The target is a lysozyme from Pseudomonadota.

Target sequence: MNKSRLKKNSALAAMVVAAVGGFEGLRLNAYPDPATKGPPWTVCYGSTHGVKRGDSHSLAECKAMLVKDLEIYANGIERCVTAPLPDARYVALVSFAYNVGPGAACKSSVVRLINQGRTRQGCDALLKWNRAAGIVFPGLTNRRKKERVLCLAGLK

Starting binder sequence: NKLEKKIKKQQKAWKELIKDFEKEEEKFVKTNDDEETVEIFKLIIKMIKENQKKNQEEYIKEEKELYKEQ

Structure prediction before any mutation:
């Protein structure tokens, strides 16, 4: 298995950690899903696996969890994106995959259009990914807009 | 009280996180010759800072609501 660009490039890794950490936000104490008012519980930078009510972590623990998890999503994006990715677009797609899952990201029109060389249209397609449980969430719309800005960076 | 301590701990963590990002930005400028890479990192930090105050206000509101329901 090849190492991702994150393990090979510390500047890029810092950018990905900052973007994903900033978009997910940090919560030291587990909090409930707003739709269910309970499970799944979320902690740190969006972690839900095995998270229970009352779970708590330090800032350092949350960062370590994020860094570990990001390799999975970076590898996922690298496996399905065949087009060259400037650093900003790489950050955008890894952040996108972290939020929606690497499978969904790889099957998206975002990735398909970018792979076809239709980069602007692919980046624009991020804006369609603003729903949770069939409902448009303004917070997702705002996140997709910021990811789109990064996706388009370096294009005229 | 317990709620107050929880909120202060979370707010302290956010302040530390922002300071860490600012230090990383400083390091980026000093150690990277690539202007595009530096500008991307600055853009990311700007995006995070712009939302921080609003995110903290929403967090406090949410925690107070959860506390009342207990």
């Amino acid at each position: 298995m090849n190492k991702s660009r994150l393990k090979k490039n510390s500047a890029l890794a810092a950018m990905v950690v900052a973007a994903v950490g900033g978009f997910e936000g940090l919560r030291l104490n587990a909090y409930p899903d707003p739709a269910t008012k309970g499970p799944p519980w979320t902690v740190c930078y969006g972690s839900t696996h095995g998270v229970k009510r009352g779970d708590s972590h330090s800032l350092a623990e949350c960062k370590a969890m994020l860094v570990k998890d990001l390799e999975i999503y970076a590898n996922g994006i690298e496996r399905c994106v065949t087009a060259p990715l400037p650093d900003a677009r790489y950050v955008a797609l890894v952040s996108f995959a972290y939020n929606v899952g690497p499978g969904a990201a790889c099957k998206s029109s975002v990735v398909r259009l970018i792979n076809q060389g239709r980069t602007r249209q692919g980046c624009d397609a991020l804006l369609k990914w603003n729903r949770a449980a069939g409902i448009v969430f303004p917070g997702l719309t705002n996140r997709r807009k910021k990811e789109r800005v990064l996706c388009l960076a370096g294009l005229k | 009280n317990k709620l107050e301590k929880k909120i202060k701990k979370q707010q302290k963590a956010w302040k530390e996180l922002i300071k860490d990002f600012e230090k990383e930005e400083e390091k980026f400028v000093k150690t990277n010759d690539d202007e595009e890479t530096v500008e991307i990192f600055k853009l990311i930090i700007k995006m995070i800072k712009e939302n921080q105050k609003k995110n903290q206000e929403e967090y406090i509101k949410e925690e107070k609501e959860l506390y009342k329901e207990q």

All structures and binding effects described here are computed predictions, not laboratory measurements.

## Mutant 1

Problem: What does F28M, in the binder's first helix, do to binding?

Solution: It is predicted to boost binding, and the mutant becomes the current lead. F28 rests on target A11, A14 and M15, whereas methionine keeps only A11. Meanwhile binder E24 reaches target A14, and binder M47 reaches target L150. A flexible side chain may let the helices settle better than a rigid ring does.

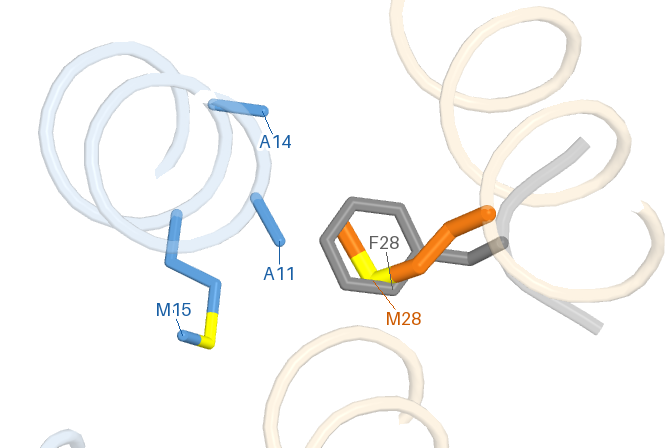
F28M beside target A11, A14 and M15, with the old side chain gray, the new one orange and target residues blue. Here and below, any dashes link polar atoms that lie close in one sampled model; the text goes by what most predictions agree on, which may be fewer bonds.

## Mutant 2

Problem: How does the binder fare with A13V in the first helix and E63L in the second?

Solution: The pair is disfavored by the calculation. Valine adds target L26 to alanine's contact with L28, but leucine gives up E63's salt bridge to target R27. Binder K6 and K9 also leave target N29 and L28. The lost charge pair is a plausible cost, though neither mutation is tested alone.

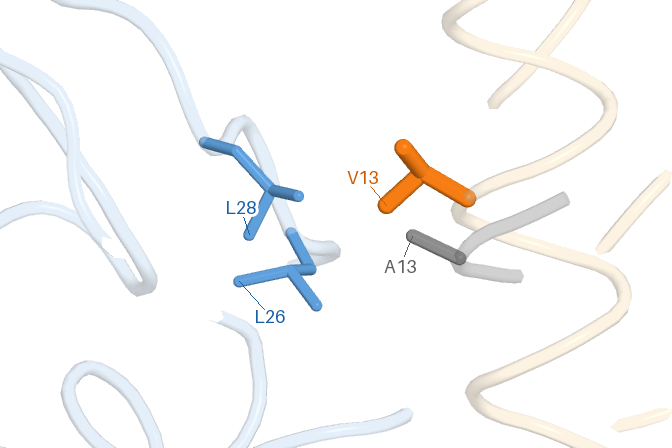
A13V with target L26 and L28.

## Mutant 3

Problem: What if two binder glutamates are shortened, with E16D and E69D?

Solution: Predicted binding is about the same, so the current lead stays. Position 16 goes from lying against target L59 to grazing it, and position 69 loses a faint touch on target K37. Both keep their charge, and neither contact seems to matter much.

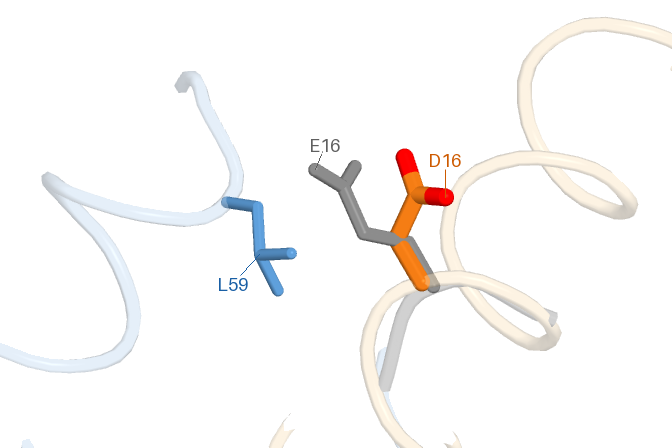
E16D near target L59.

## Mutant 4

Problem: What follows from I44H, Y59M and E62D, all in the second helix?

Solution: The mutant is predicted to bind far worse. I44 fills a greasy patch of target M15, A18, A19 and L150. Histidine meets only A19 and F23, the binder shifts, and its I40 leaves target M15 and A88. Binder M59 still touches target R27, and D62 keeps the salt bridge to it. Suspicion therefore falls on the polar ring at 44, without proof.

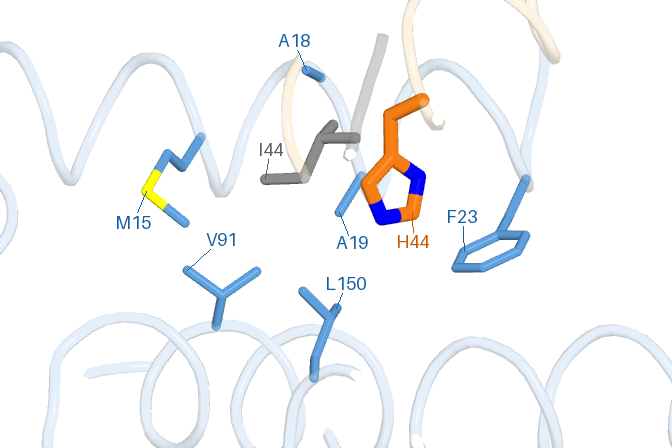
I44H among target M15, A18, A19, F23, V91 and L150.

## Mutant 5

Problem: Where do Q10L and F41I, one in each helix, leave the design?

Solution: It comes out far behind in the prediction. In the current lead, Q10 hydrogen-bonds to the backbone of target L26 and L28, and F41 covers target A14, M15 and A18. The mutant cannot be placed reliably, so its contacts are unknown. Leucine's side chain cannot hydrogen-bond and isoleucine is smaller than phenylalanine; either could matter.

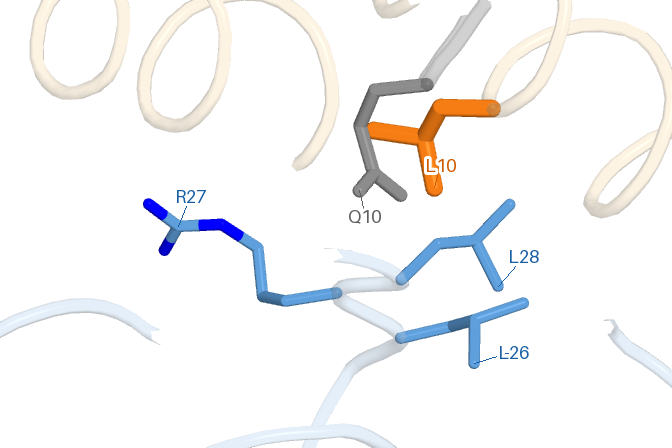
Q10L with target L26, R27 and L28.

## Mutant 6

Problem: What is the effect of combining D20S with M47L?

Solution: The combination is computed to be favorable and becomes the current lead. Position 20 loses only a glancing contact with target L59. Leucine keeps methionine's partners, target F23, K146, V149 and L150, and adds a backbone hydrogen bond to K146. Binder L43 now meets V149 and L150 too, while binder W14 moves from target L26 to G22. Leucine may seat this hydrophobic stretch more snugly, but the two mutations share the credit.

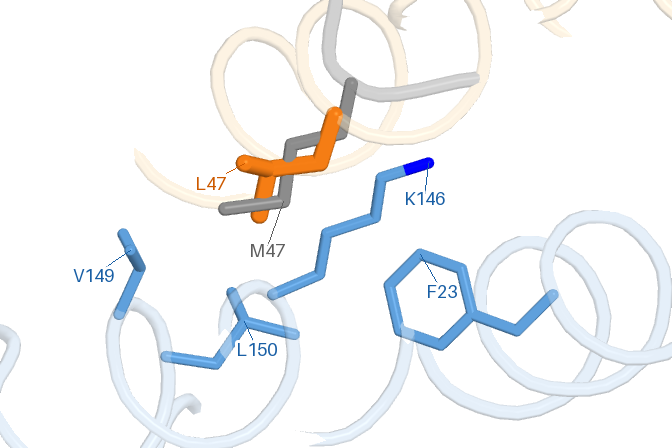
M47L with target F23, K146, V149 and L150.

## Mutant 7

Problem: How do I40L and N51T, both in the second helix, affect binding?

Solution: Together they are predicted to diminish it. Leucine retains target M15 and A88 and adds D87. Threonine exchanges asparagine's faint contacts with target N142 and K146 for F23. Elsewhere, binder T37 leaves target M15 and binder K6 leaves target N29. The contacts at the mutated sites offer no clear explanation.

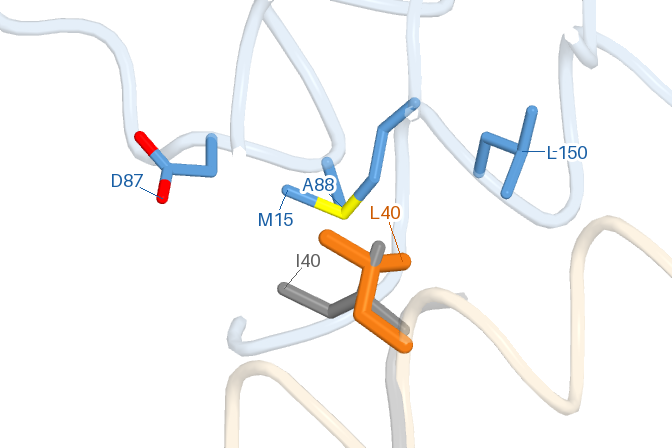
I40L with target M15, D87, A88 and L150.

## Mutant 8

Problem: What happens when F21A is paired with N51V?

Solution: The mutant is predicted to bind worse. F21 lies on target A18, which alanine can hardly reach. Valine gains packing against target F23 and K146, but binder L47 loses its backbone hydrogen bond to K146. Removing the ring may leave a gap over the target helix, although its effect cannot be separated from the valine's.

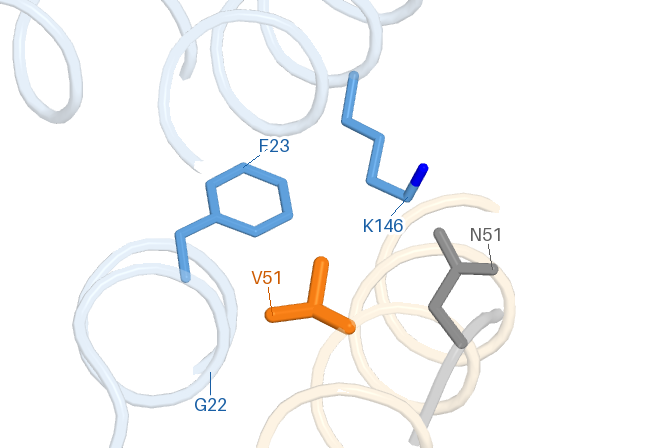
N51V with target G22, F23 and K146, the old binder laid onto the new pose.

## Mutant 9

Problem: What comes of changing two second-helix isoleucines, with I44V and I48E?

Solution: The calculation strongly disfavors it. The shorter valine keeps target A18 and A19 but loses M15 and L150. Glutamate replaces I48's packing on target A18, G22 and F23 with a hydrogen bond to the G22 backbone. Thinner packing and a charge on a nonpolar surface probably both hurt.

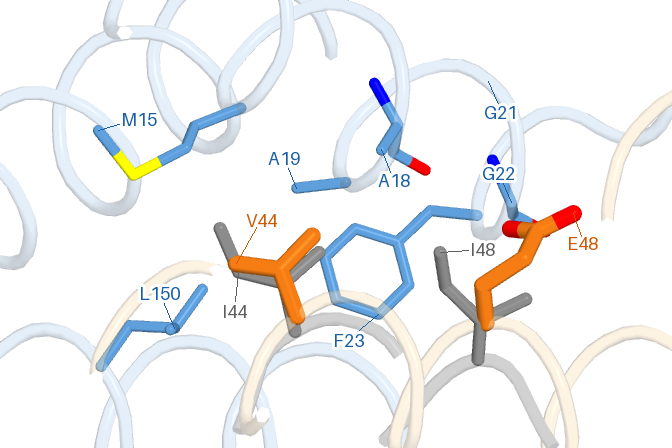
I44V and I48E with target M15, A18, A19, G21, G22, F23 and L150.

## Mutant 10

Problem: How does the design respond to E16M, L43F and E50W?

Solution: The trio is computed to be highly unfavorable. Methionine settles on target L59, and phenylalanine meets the same target V149 and L150 as leucine. Tryptophan leans on target K146, losing E50's backbone hydrogen bond there. Binder L47 also loses its bond to K146 and its contact with target F23. The large rings flanking L47 may crowd it out of position.

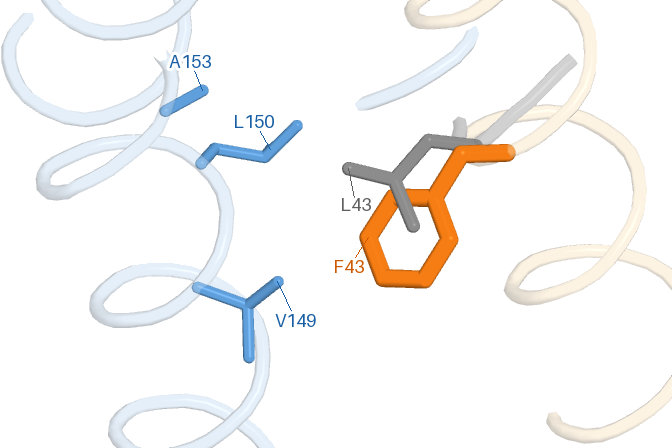
L43F with target V149, L150 and A153.

## Mutant 11

Problem: What does L17N do by itself in the first helix?

Solution: It comes out behind in the prediction. Asparagine keeps leucine's contacts with target Y45 and L59, adds L26 and hydrogen-bonds to Y45. Binder W14 leaves target G22, however, and binder L47 loses its bond to target K146. In this setting, the new hydrogen bond may not repay the cost of shielding an amide from water.

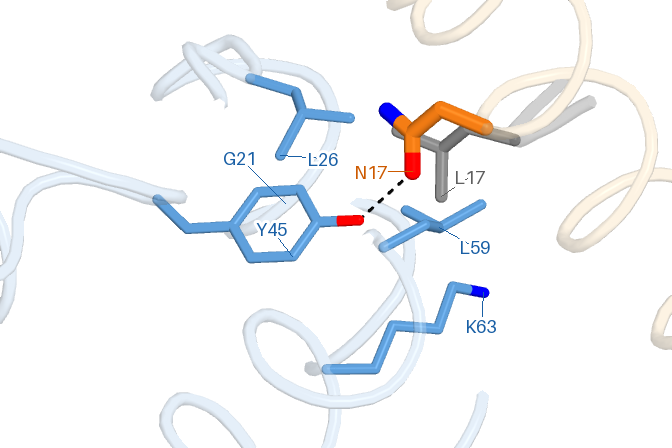
L17N with target G21, L26, Y45, L59 and K63.

## Mutant 12

Problem: What if L17N is accompanied by A13D and E16L?

Solution: This mutant is predicted to bind better and becomes the current lead. Where alanine touches only target L28, aspartate spans L26, R27 and L28 and hydrogen-bonds to the L28 backbone. L16 takes over packing on target L59, while N17 bonds to both target Y45 and the G21 backbone. Binder Q10 gives up its bond to target L26. Since L17N alone is disfavored, the gain seems to need one or both companions.

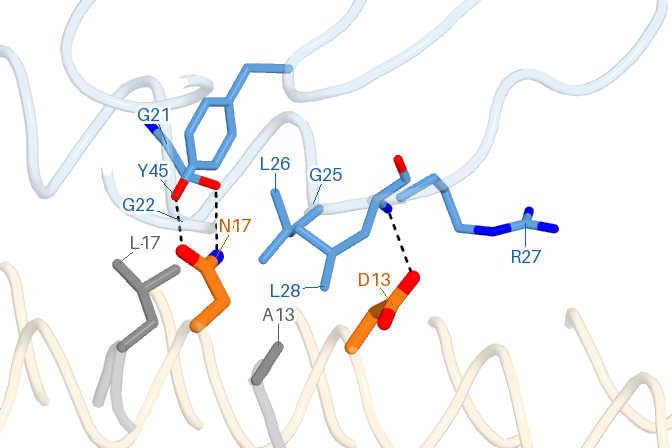
L17N and A13D with target G21, G22, G25, L26, R27, L28 and Y45.

## Mutant 13

Problem: What does N51T do alone on this background?

Solution: The calculation sees no real difference, and the mutation is not kept. Asparagine and threonine both rest against target F23, so either small polar residue seems to serve.

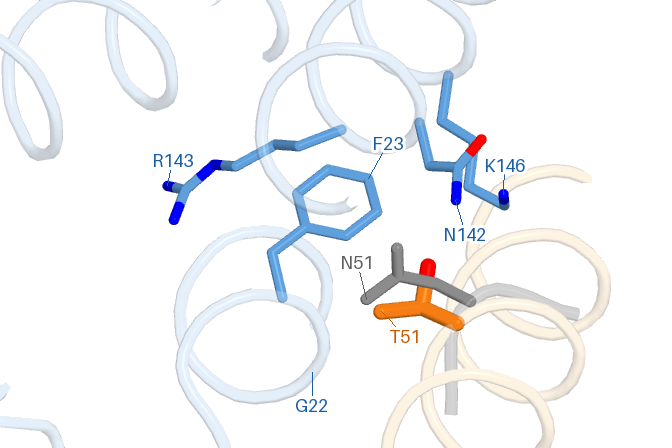
N51T with target G22, F23, N142, R143 and K146.

## Mutant 14

Problem: How do D33K, in the binder's loop, and I40L and E50M, in its second helix, fare together?

Solution: They come out level with the current lead, which stays. Position 33 has no lasting target contact with either charge. L40 adds target D87 to M15 and A88, and M50 lies against target K146 as glutamate does. The interface is largely preserved.

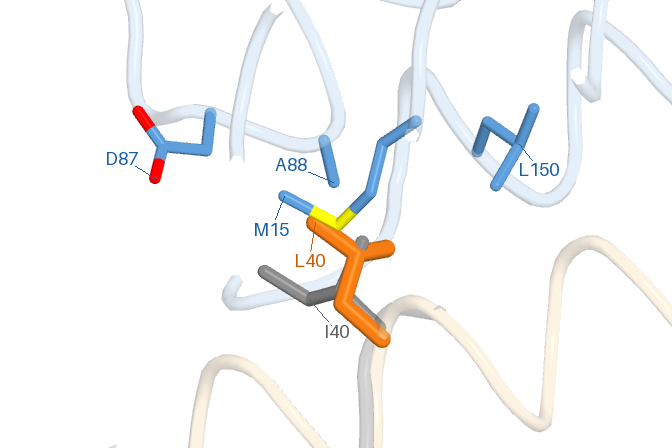
I40L beside target M15, D87, A88 and L150.

## Mutant 15

Problem: And what about E50M alone?

Solution: It is computed to be neutral and is set aside. Both side chains lie along target K146, suggesting that the negative charge contributes little here.

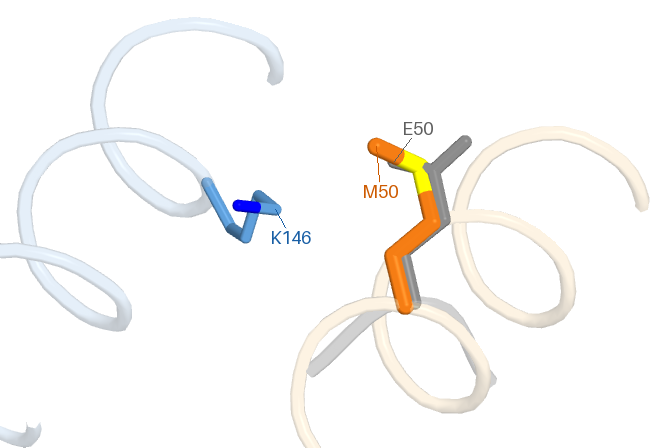
E50M beside target K146.

## Mutant 16

Problem: What is the effect of T37N, early in the second helix?

Solution: Predicted binding hardly moves, and the current lead stands. Asparagine keeps threonine's contact with target M15 and also reaches A11. This edge of the hydrophobic patch appears to accept either polar residue.

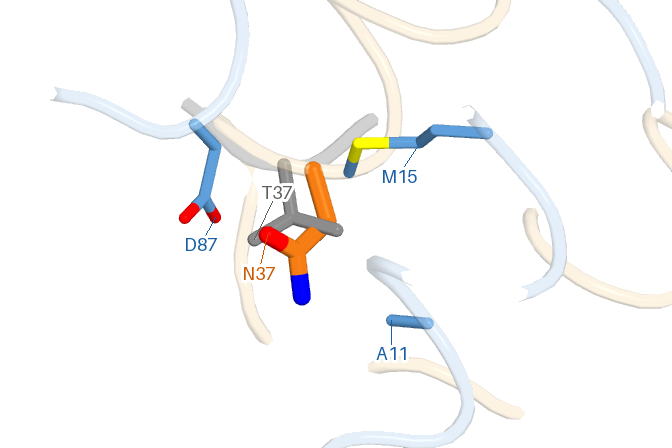
T37N with target A11, M15 and D87.

## Mutant 17

Problem: What happens when K54E joins I40L and N51T?

Solution: The prediction is about even, so none is carried forward. L40 again adds target D87, and T51 touches target F23 and K146. Where lysine simply rests on target N142, glutamate also hydrogen-bonds to it and forms a salt bridge with K146. But binder D13 loses its bond to target L28, and binder L16 leaves target L59. Gains and losses may cancel.

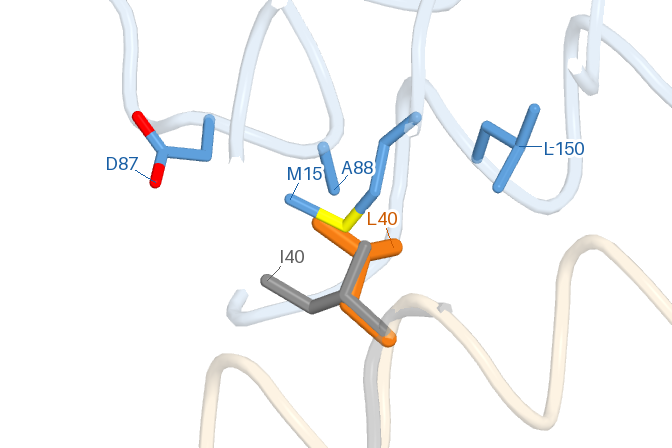
I40L near target M15, D87, A88 and L150.

## Mutant 18

Problem: What does I40L contribute when isolated?

Solution: Predicted binding is essentially unchanged, and isoleucine stays. Both isomers cover target M15 and A88, and leucine's extra contact with D87 brings no evident benefit. The penalty in mutant 7 may thus depend on the pairing or on that earlier background.

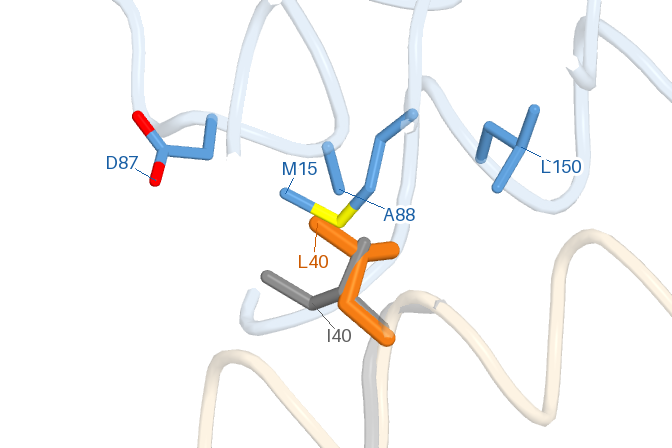
I40L and target residues M15, D87, A88 and L150.

## Mutant 19

Problem: How does the binder take L16Q, E24D and L43V?

Solution: The calculation neither favors nor disfavors them, and the current lead remains. Q16 only brushes target L59, and V43 only brushes target V149 and L150, where the leucines sit firmly. D24 trades a faint contact with target A14 for a salt bridge to K63, which may offset the looser packing.

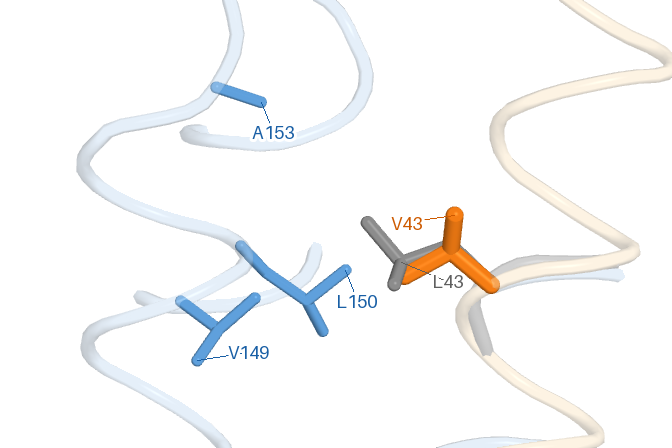
L43V with target V149, L150 and A153.

## The best design

Mutant 12 is the best overall, carrying A13D, E16L, L17N, D20S, F28M and M47L. It is predicted to bind far better than the starting design, with a confidently modelled interface.

Final sequence: NKLEKKIKKQQKDWKLNIKSFEKEEEKMVKTNDDEETVEIFKLIIKLIKENQKKNQEEYIKEEKELYKEQ

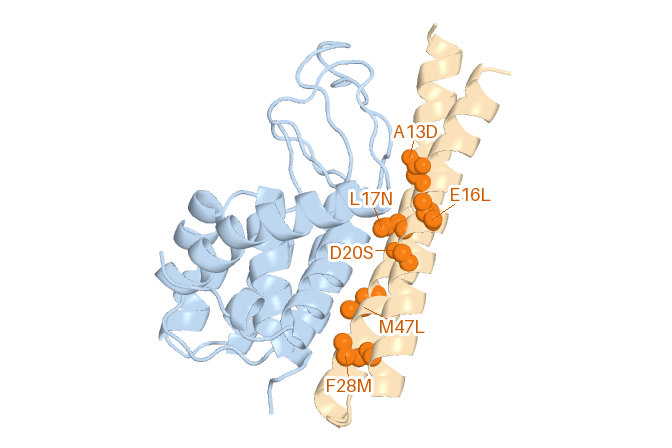
The final complex, target pale blue and binder pale orange, with side chains that differ from the start as orange spheres.

## What the target wants

The predictions favor a hydrophobic core of binder I40, F41, I44, L47 and I48, covering the target helix from A14 to F23 and the nearby K146, V149 and L150. Position 40 accepts leucine as well as isoleucine. Binder F21 covers target A18 from the other helix, and at position 28 methionine is preferred to phenylalanine.

Around the target loop from L26 to L28 and at target Y45, the predictions favor polar side chains that can hydrogen-bond. Binder D13 and N17 do this, with L16 on target L59, but N17 is favored only in that company. Binder positions 33, 37, 50 and 51 tolerate modest changes on the final background.

The largest predicted losses accompany polar or smaller residues at binder positions 44 and 48, large rings at 43 and 50, and the joint replacement of Q10 and F41. All come from combined mutations, so the calculations argue against those combinations more firmly than against any single residue.